Substitutions in a minibinder against coenzyme PQQ synthesis D

The binder covered a surface of coenzyme PQQ synthesis D from Eubacteriales made up of several strands, their connecting loops and neighboring helices. The target sequence may represent one domain of the protein.

Target sequence: MKSVPTKNRDIIWQFLKGEAVLLNPIDGSYFGLNSVGSSFWEKVDGKKTIEEILDLLLQEYMVERDVLVRDIEEFVHSMEDKGLISLK

Starting binder, a minibinder of 90 residues: FSNFKEYNIKEDPEEFLEALEEILEEAKEEGLKEFALTMLRADVNFMIDVLTDEQFENFIDTMMYLFADDEEFQEFFKKVIAKWNKKKKQ

Predicted complex (target, then binder):
Amino acid sequence: MKSVPTKNRDIIWQFLKGEAVLLNPIDGSYFGLNSVGSSFWEKVDGKKTIEEILDLLLQEYMVERDVLVRDIEEFVHSMEDKGLISLK
Amino acid sequence: FSNFKEYNIKEDPEEFLEALEEILEEAKEEGLKEFALTMLRADVNFMIDVLTDEQFENFIDTMMYLFADDEEFQEFFKKVIAKWNKKKKQ
Repeated sequence: MKSVPTKNRDIIWQFLKGEAVLLNPIDGSYFGLNSVGSSFWEKVDGKKTIEEILDLLLQEYMVERDVLVRDIEEFVHSMEDKGLISLK
Repeated sequence: FSNFKEYNIKEDPEEFLEALEEILEEAKEEGLKEFALTMLRADVNFMIDVLTDEQFENFIDTMMYLFADDEEFQEFFKKVIAKWNKKKKQ
């Protein structure tokens, strides 16, 4: 939760109808993020910690903190595993 | 609540193409032409390596129809077709 996510600079992305589409040009794969995932992606700036991003998301979405913490931790791990973000 | 769906042409080319067609149509509707071309350029070589003749022909037919009114896309797809045909002669 104290880690600072950074968008991998090789990833190309675009919001379409308010949701993010991410492209990895190295292997040609692409990813469609859902609404909450897209909001998380938008807030990744290499400066905010995951906890700070979580706090912003809790202001935006009506979910319980414990539910969102677990969800975001899993989501962040998946994104890092796919090379979409890195953690510092 | 937060998730993503991954599309990989080697794992499921039909699902990949269906999603790609939808994304390209949405990008056209929103005037995001350069993003659409960027996606296509990234995937051309993977398509040539992976797709069957039927899959490629169906995709190109759909694209030529959807982008019939856009000369830059028409020229791009002509280049893609030429590259496909050249690969098949090797």

All structures were computed, and every verdict on binding came from a prediction of the interface, with nothing measured.

At the start, the binder's first strand paired with the target backbone at Tyr30 and Gly32, placing binder Phe4 against a largely nonpolar patch around target Phe31, Leu33 and Phe75. The first binder helix ran from target Tyr30 toward Leu16 and Lys17, and the second from target Ile12 toward Gly28. At each step a script made substitutions in the incumbent, the best design so far, and the result was compared with it.

Step 1 changed binder Glu6 to Ile and Leu32 to Met, and computed binding went down sharply. Glu6, on the strand, had formed a salt bridge with target Lys82. Ile still touched that lysine and target Phe31 and added Leu33, but had no charge to offer. Met32, in the loop between the helices, reached target Leu16 as well as Gln14. The pose also shifted, so the lost salt bridge was only one possible cause.

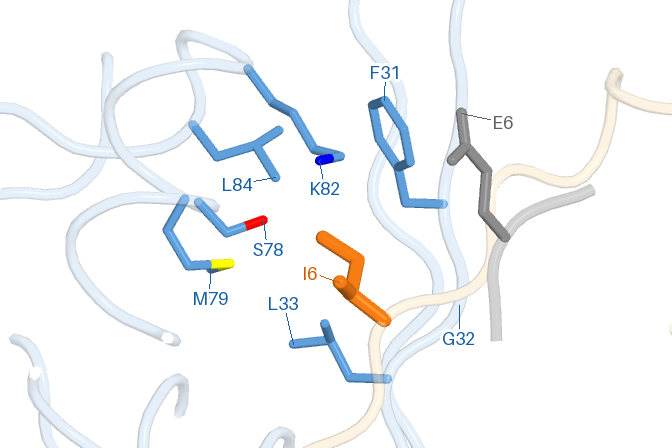
Glu6 to Ile near target Phe31, Leu33 and Lys82, with the old binder laid onto the new pose, the old side chain gray, the new one orange and target residues blue. These views use one predicted model apiece and draw its polar contacts as dashes; only those that persist from model to model count as bonds in the text.

In step 2, binder Asn3 to Ile and Leu32 to His came out ahead in the prediction. Ile3, just before the strand, kept the backbone pairing with target Asn34 and gave up another hydrogen bond to it, while packing against Asn34, Asp71 and Phe75. His32 added a hydrogen bond to target Gln14, which a leucine side chain cannot make, and touched Leu16. Either could have supplied the gain, and both entered the incumbent.

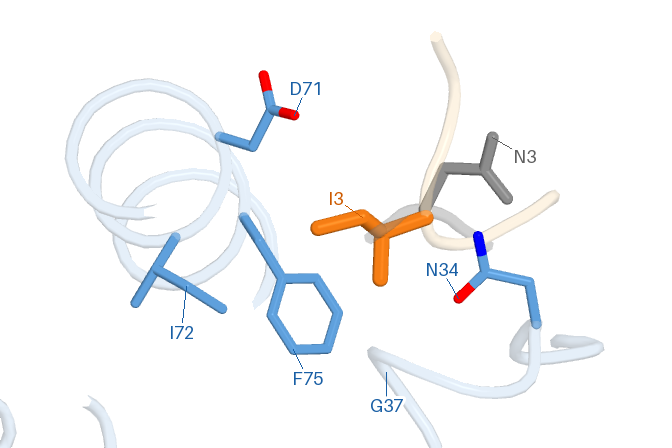
Asn3 to Ile near target Asn34, Asp71 and Phe75.

Step 3 tried binder Ile23 to Met with His32 to Ser, a pair predicted to impair binding. Met23, on the first helix, met target Val21 and Tyr30 just as Ile had. Ser32 preserved the hydrogen bond to target Gln14 but no longer packed against Gln14 or Leu16, which suggested that the histidine's bulk mattered along with its polarity.

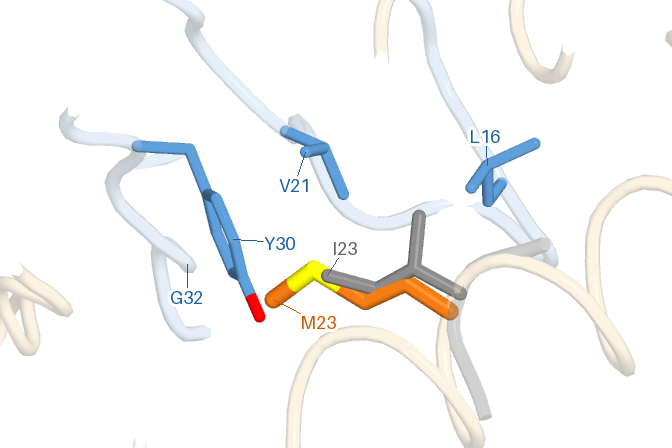
Ile23 to Met near target Val21 and Tyr30.

With binder Tyr7 to Asp and Glu26 to Asn in step 4, the modelled interaction got much weaker. Tyr7 had both paired with the backbone of target Tyr30 and packed against it. Asp7 did neither and formed a salt bridge with target Lys82, while binder Glu6 lost its hold on that lysine and Phe31. Asn26, on the first helix, gained a hydrogen bond to target Lys17 and contact with Leu16, leaving the disturbed strand as the likelier cause.

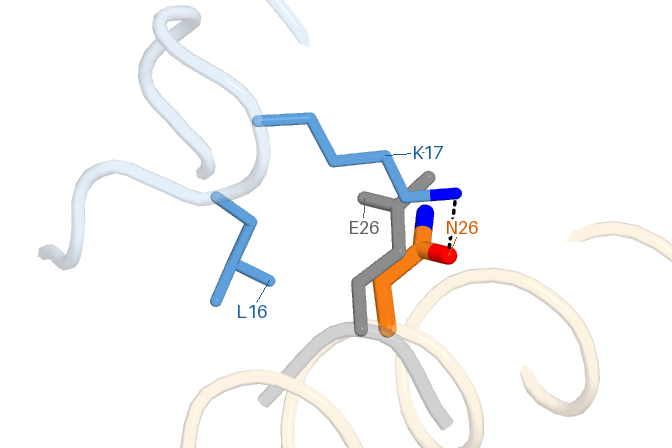
Glu26 to Asn near target Leu16 and Lys17.

Step 5 combined binder Phe4 to Gln with Phe46 to Tyr and left computed binding about level, so the incumbent stayed. Gln4 gave up most of the nonpolar patch, retaining target Phe75 and hydrogen bonding to Ser78. Tyr46, on the second helix, stayed against target Asp27 and Gly28 and added a hydrogen bond to the Ile26 backbone. The new polar contacts may have offset the lost packing.

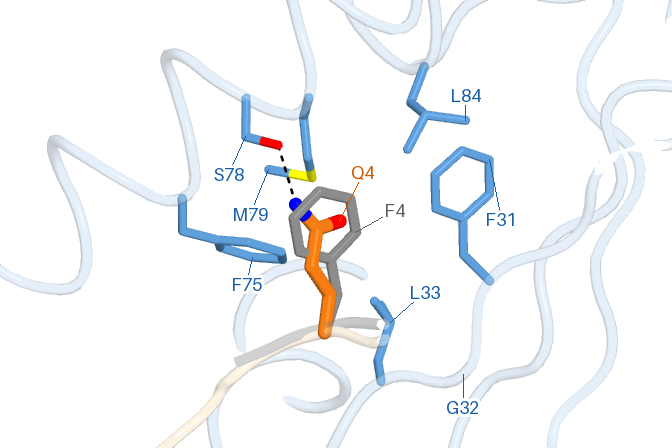
Phe4 to Gln near target Phe31, Leu33, Phe75 and Ser78.

Binder Phe16 to Asn and His32 to Ser, in step 6, were expected to hurt considerably. On the first helix, Asn16 kept a backbone hydrogen bond to target Tyr30 but lost the packing that the phenyl ring had provided. Ser32 this time only rested against target Gln14, without the hydrogen bond or the Leu16 contact. The drop exceeded that of step 3, which shared the serine, hinting that covering Tyr30 was important.

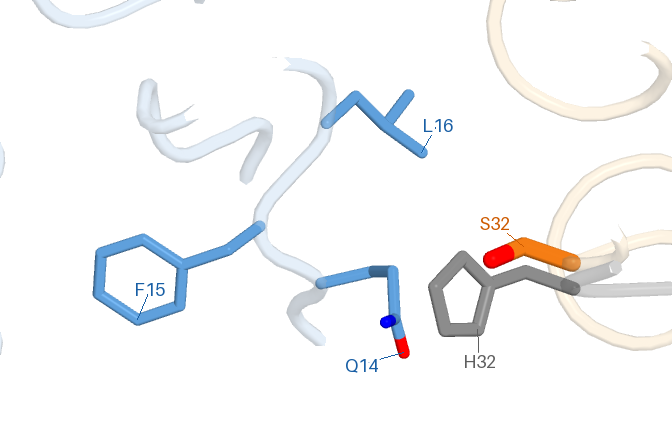
His32 to Ser near target Gln14 and Leu16.

Step 7 introduced binder Lys5 to Trp and Thr38 to Tyr, and the design fell far behind in the prediction. Trp5 made the same backbone pairing with target Gly32 as Lys. Tyr38, on the second helix, kept target Ile12 and added Leu23. The contacts did not explain the decline, although two large rings may have been hard to accommodate.

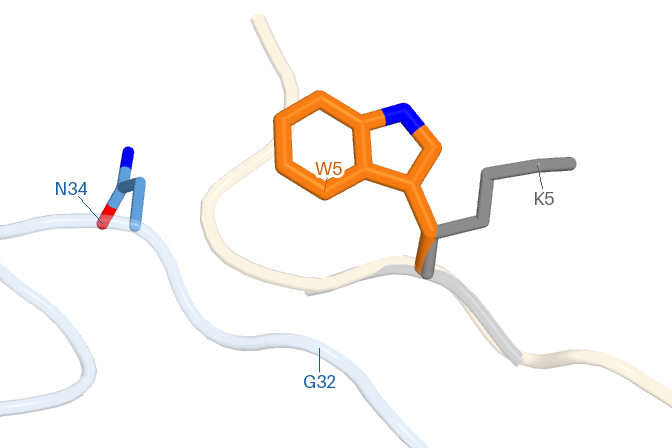
Lys5 to Trp near target Gly32 and Asn34.

In step 8, binder Tyr7 to Gln and Leu20 to Arg were predicted to impair binding severely. Both new residues still touched target Tyr30, and Gln7 kept the strand pairing. However, position 20 on the first helix lost its backbone hydrogen bond to that tyrosine, and binder Phe16 lost contact with it altogether. Polar side chains probably made a poorer seat for the target's ring.

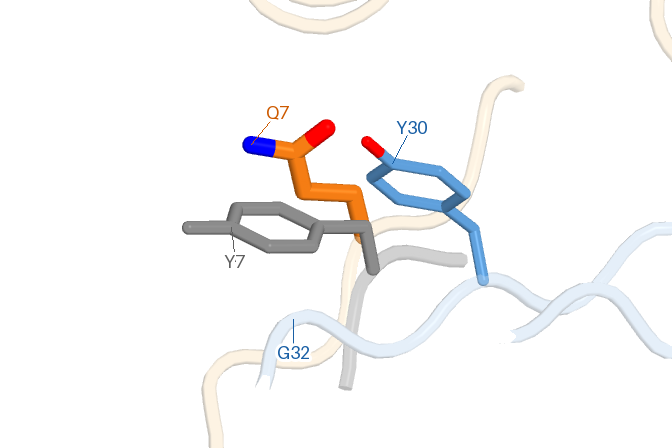
Tyr7 to Gln near target Tyr30 and Gly32.

Computed binding went down in step 9, which changed binder Glu6 to Leu and Phe46 to Thr. Leu6 packed against target Phe31 and Lys82 but, like Ile earlier, could not form the salt bridge. Thr46 appeared too short to reach target Asp27 and Gly28 and made no consistent contact. Either loss could have been responsible.

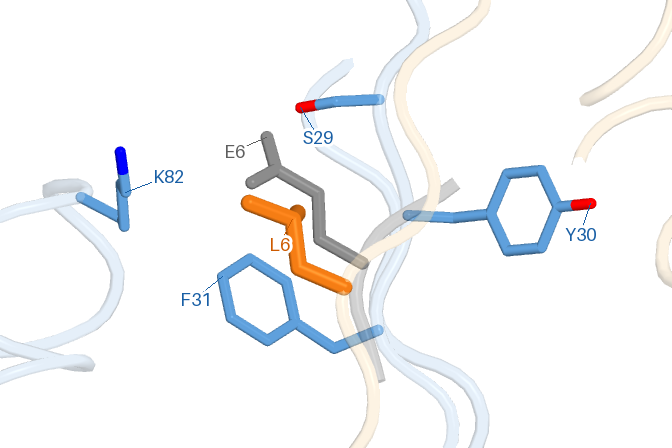
Glu6 to Leu near target Phe31 and Lys82.

Step 10 changed binder Phe1 to Ser and Phe4 to Met, and the modelled interaction got stronger. The terminal Phe1 had rested on target Asp71, whereas Ser only grazed Glu74. Met4 kept target Phe31, Leu33, Phe75 and Ser78 and exchanged Lys82 for Met79 and Leu84. Its flexible chain may have fitted this nonpolar patch better than a rigid ring, though its effect was not isolated. Both substitutions were carried forward.

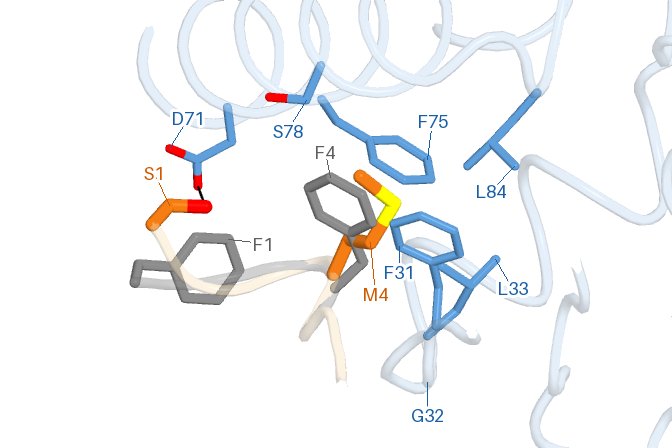
Phe4 to Met and Phe1 to Ser near target Phe31, Leu33, Asp71, Phe75 and Leu84.

Binder Ala27 to Ile and His32 to Phe came out behind in the prediction at step 11. Ile27, on the first helix, touched target Leu16 as Ala had. Phe32 retained the packing on target Gln14 and Leu16 but could not hydrogen bond to the glutamine. Together with the serine results, this suggested that position 32 needed both size and a polar group.

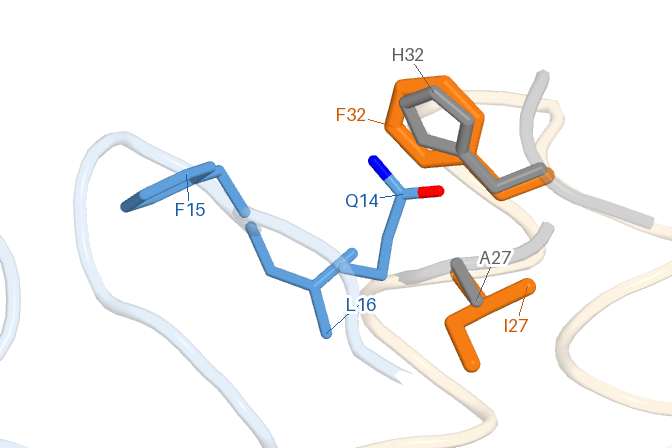
His32 to Phe and Ala27 to Ile near target Gln14 and Leu16.

Step 12 brought binder Ala19 to Ser and Asp43 to Thr, which were expected to help. Ala19, on the first helix, had scarcely reached target Tyr30, and Ser sat against it. Thr43, on the second helix, touched target Gly28 as Asp had. Removing a negative charge near target Asp27 may have contributed, but the contacts changed too little to settle the cause. This design became the incumbent.

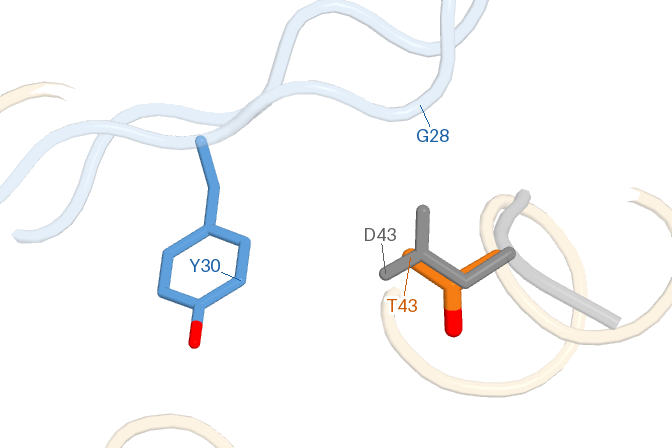
Asp43 to Thr near target Gly28 and Tyr30.

In step 13, binder Lys5 to Ile and Thr38 to Leu made little difference to predicted binding and were not kept. Ile5 preserved the backbone pairing with target Gly32, and Leu38 took over the packing on Ile12. Elsewhere, binder Met39 gained target Val21, while binder His32 lost its hydrogen bond to target Gln14 and binder Thr43 left Gly28. These changes may have balanced out.

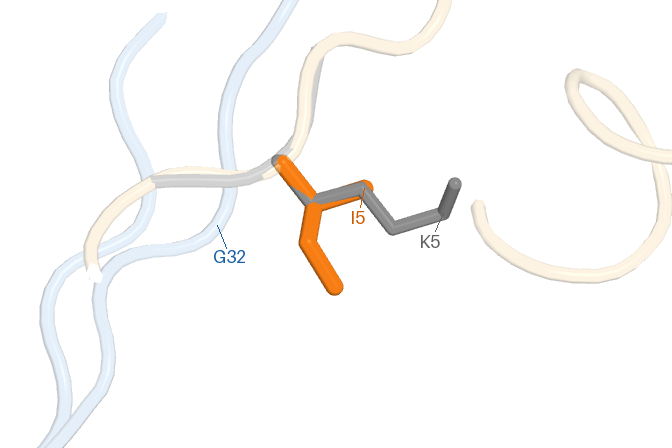
Lys5 to Ile beside target Gly32.

Step 14 paired binder Lys5 to Ile with Glu26 to Asp, and the modelled interaction stayed much the same. Position 5 again paired with target Gly32 through its backbone. Asp26 added a salt bridge with target Lys17 and contact with Leu16 for no evident benefit, perhaps because charge pairs near solvent often contribute little. The incumbent was retained.

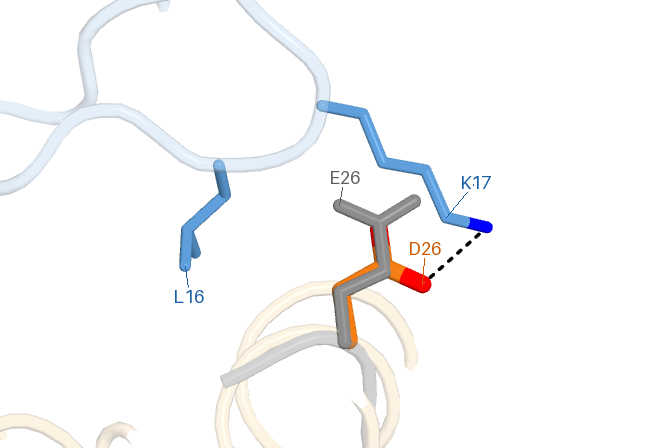
Glu26 to Asp near target Leu16 and Lys17.

Binder Ser19 to Asp and Phe35 to Tyr were predicted to impair binding in step 15. Asp19 added a hydrogen bond to target Tyr30 but brought a charge next to its ring. Tyr35, on the second helix, kept target Ile12, Trp13 and Gln14 and lost Val21. The added hydroxyl may have suited that partly nonpolar surface poorly.

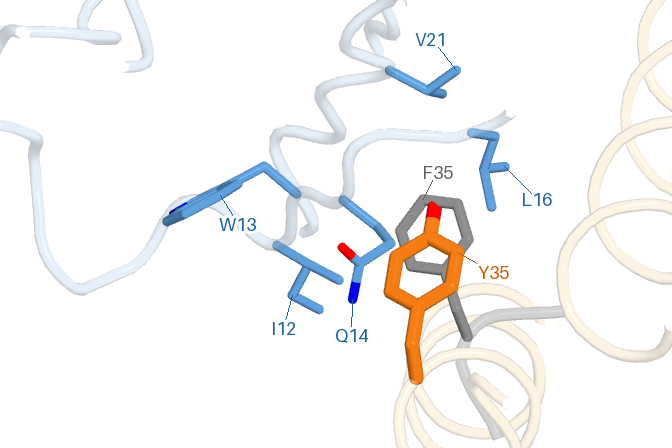
Phe35 to Tyr near target Ile12, Trp13, Gln14 and Val21.

Step 16 changed binder Glu6 to Met and Phe46 to His, and computed binding dropped steeply. Met6 kept target Phe31 but left Lys82 for Leu33, Ser78 and Leu84. His46 had no stable contact where Phe had covered target Asp27 and Gly28. The pose shifted, and binder Ile3 lost its backbone pairing with target Asn34. As in step 9, contacts on two sides of the interface were lost together.

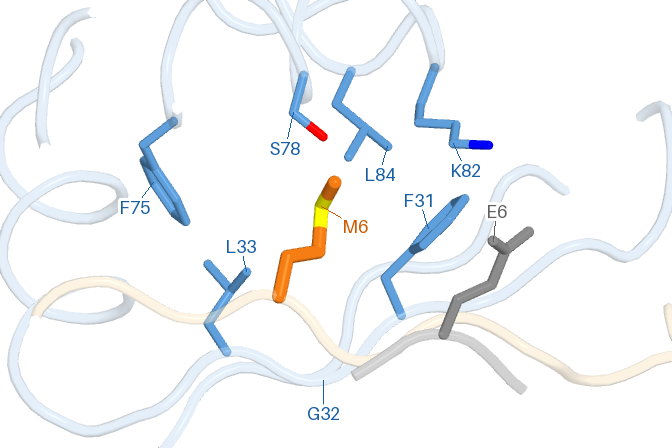
Glu6 to Met near target Phe31, Leu33, Lys82 and Leu84, with the old binder laid onto the new pose.

In step 17, binder Phe16 to His and Ile23 to Val were expected to hurt. His16 stayed against target Tyr30 and added a hydrogen bond to the Gly28 backbone. The shorter Val23 kept target Val21 but no longer reached Tyr30. The surroundings of that tyrosine became less hydrophobic, which the added hydrogen bonding apparently did not repay.

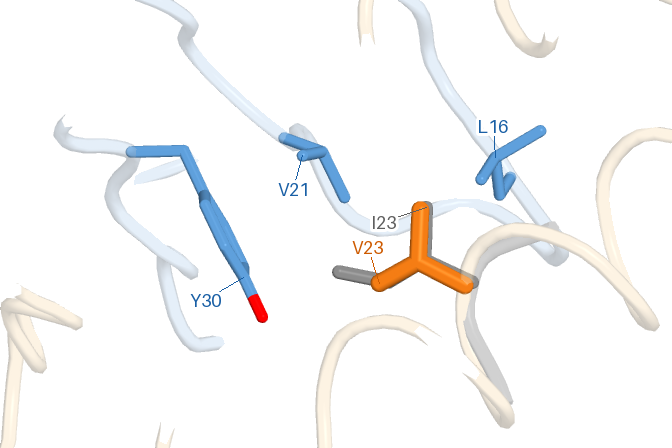
Ile23 to Val near target Val21 and Tyr30.

The best design overall was the one from step 12, carrying binder Phe1 to Ser, Asn3 to Ile, Phe4 to Met, Ala19 to Ser, Leu32 to His and Asp43 to Thr. It came out far ahead of the start in the prediction, and its interface was modelled with confidence.

Final sequence: SSIMKEYNIKEDPEEFLESLEEILEEAKEEGHKEFALTMLRATVNFMIDVLTDEQFENFIDTMMYLFADDEEFQEFFKKVIAKWNKKKKQ

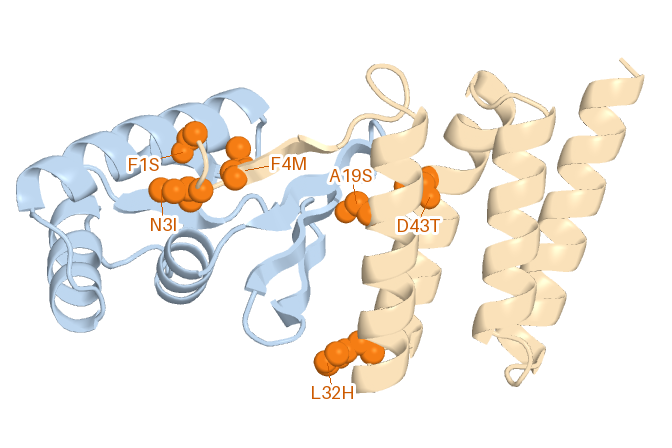
The whole final complex, with the target pale blue, the binder pale orange and side chains that differ from the start as orange spheres.

Because substitutions came in pairs, preferences at single positions remained inferences. The predictions favored a binder backbone paired with target Tyr30, Gly32 and Asn34, with binder Ile3 against target Phe75, binder Met4 in the patch around target Phe31 and Leu33, and binder Glu6 facing target Lys82. Around target Tyr30 they favored aromatic or nonpolar side chains at binder Tyr7, Phe16, Leu20 and Ile23, with a small neutral residue at 19. They also favored binder His32 for both packing and hydrogen bonding at target Gln14, binder Phe35 against target Ile12 and Val21, a neutral Thr at binder position 43, and Phe or Tyr at 46 over target Asp27 and Gly28.

The changes to avoid, by the same predictions, were replacing binder Glu6 with a nonpolar residue, making the large side chains around target Tyr30 smaller or more polar, and adding large rings at binder positions 5 and 38 together. Extra hydrogen bonds or salt bridges were not enough by themselves to improve computed binding.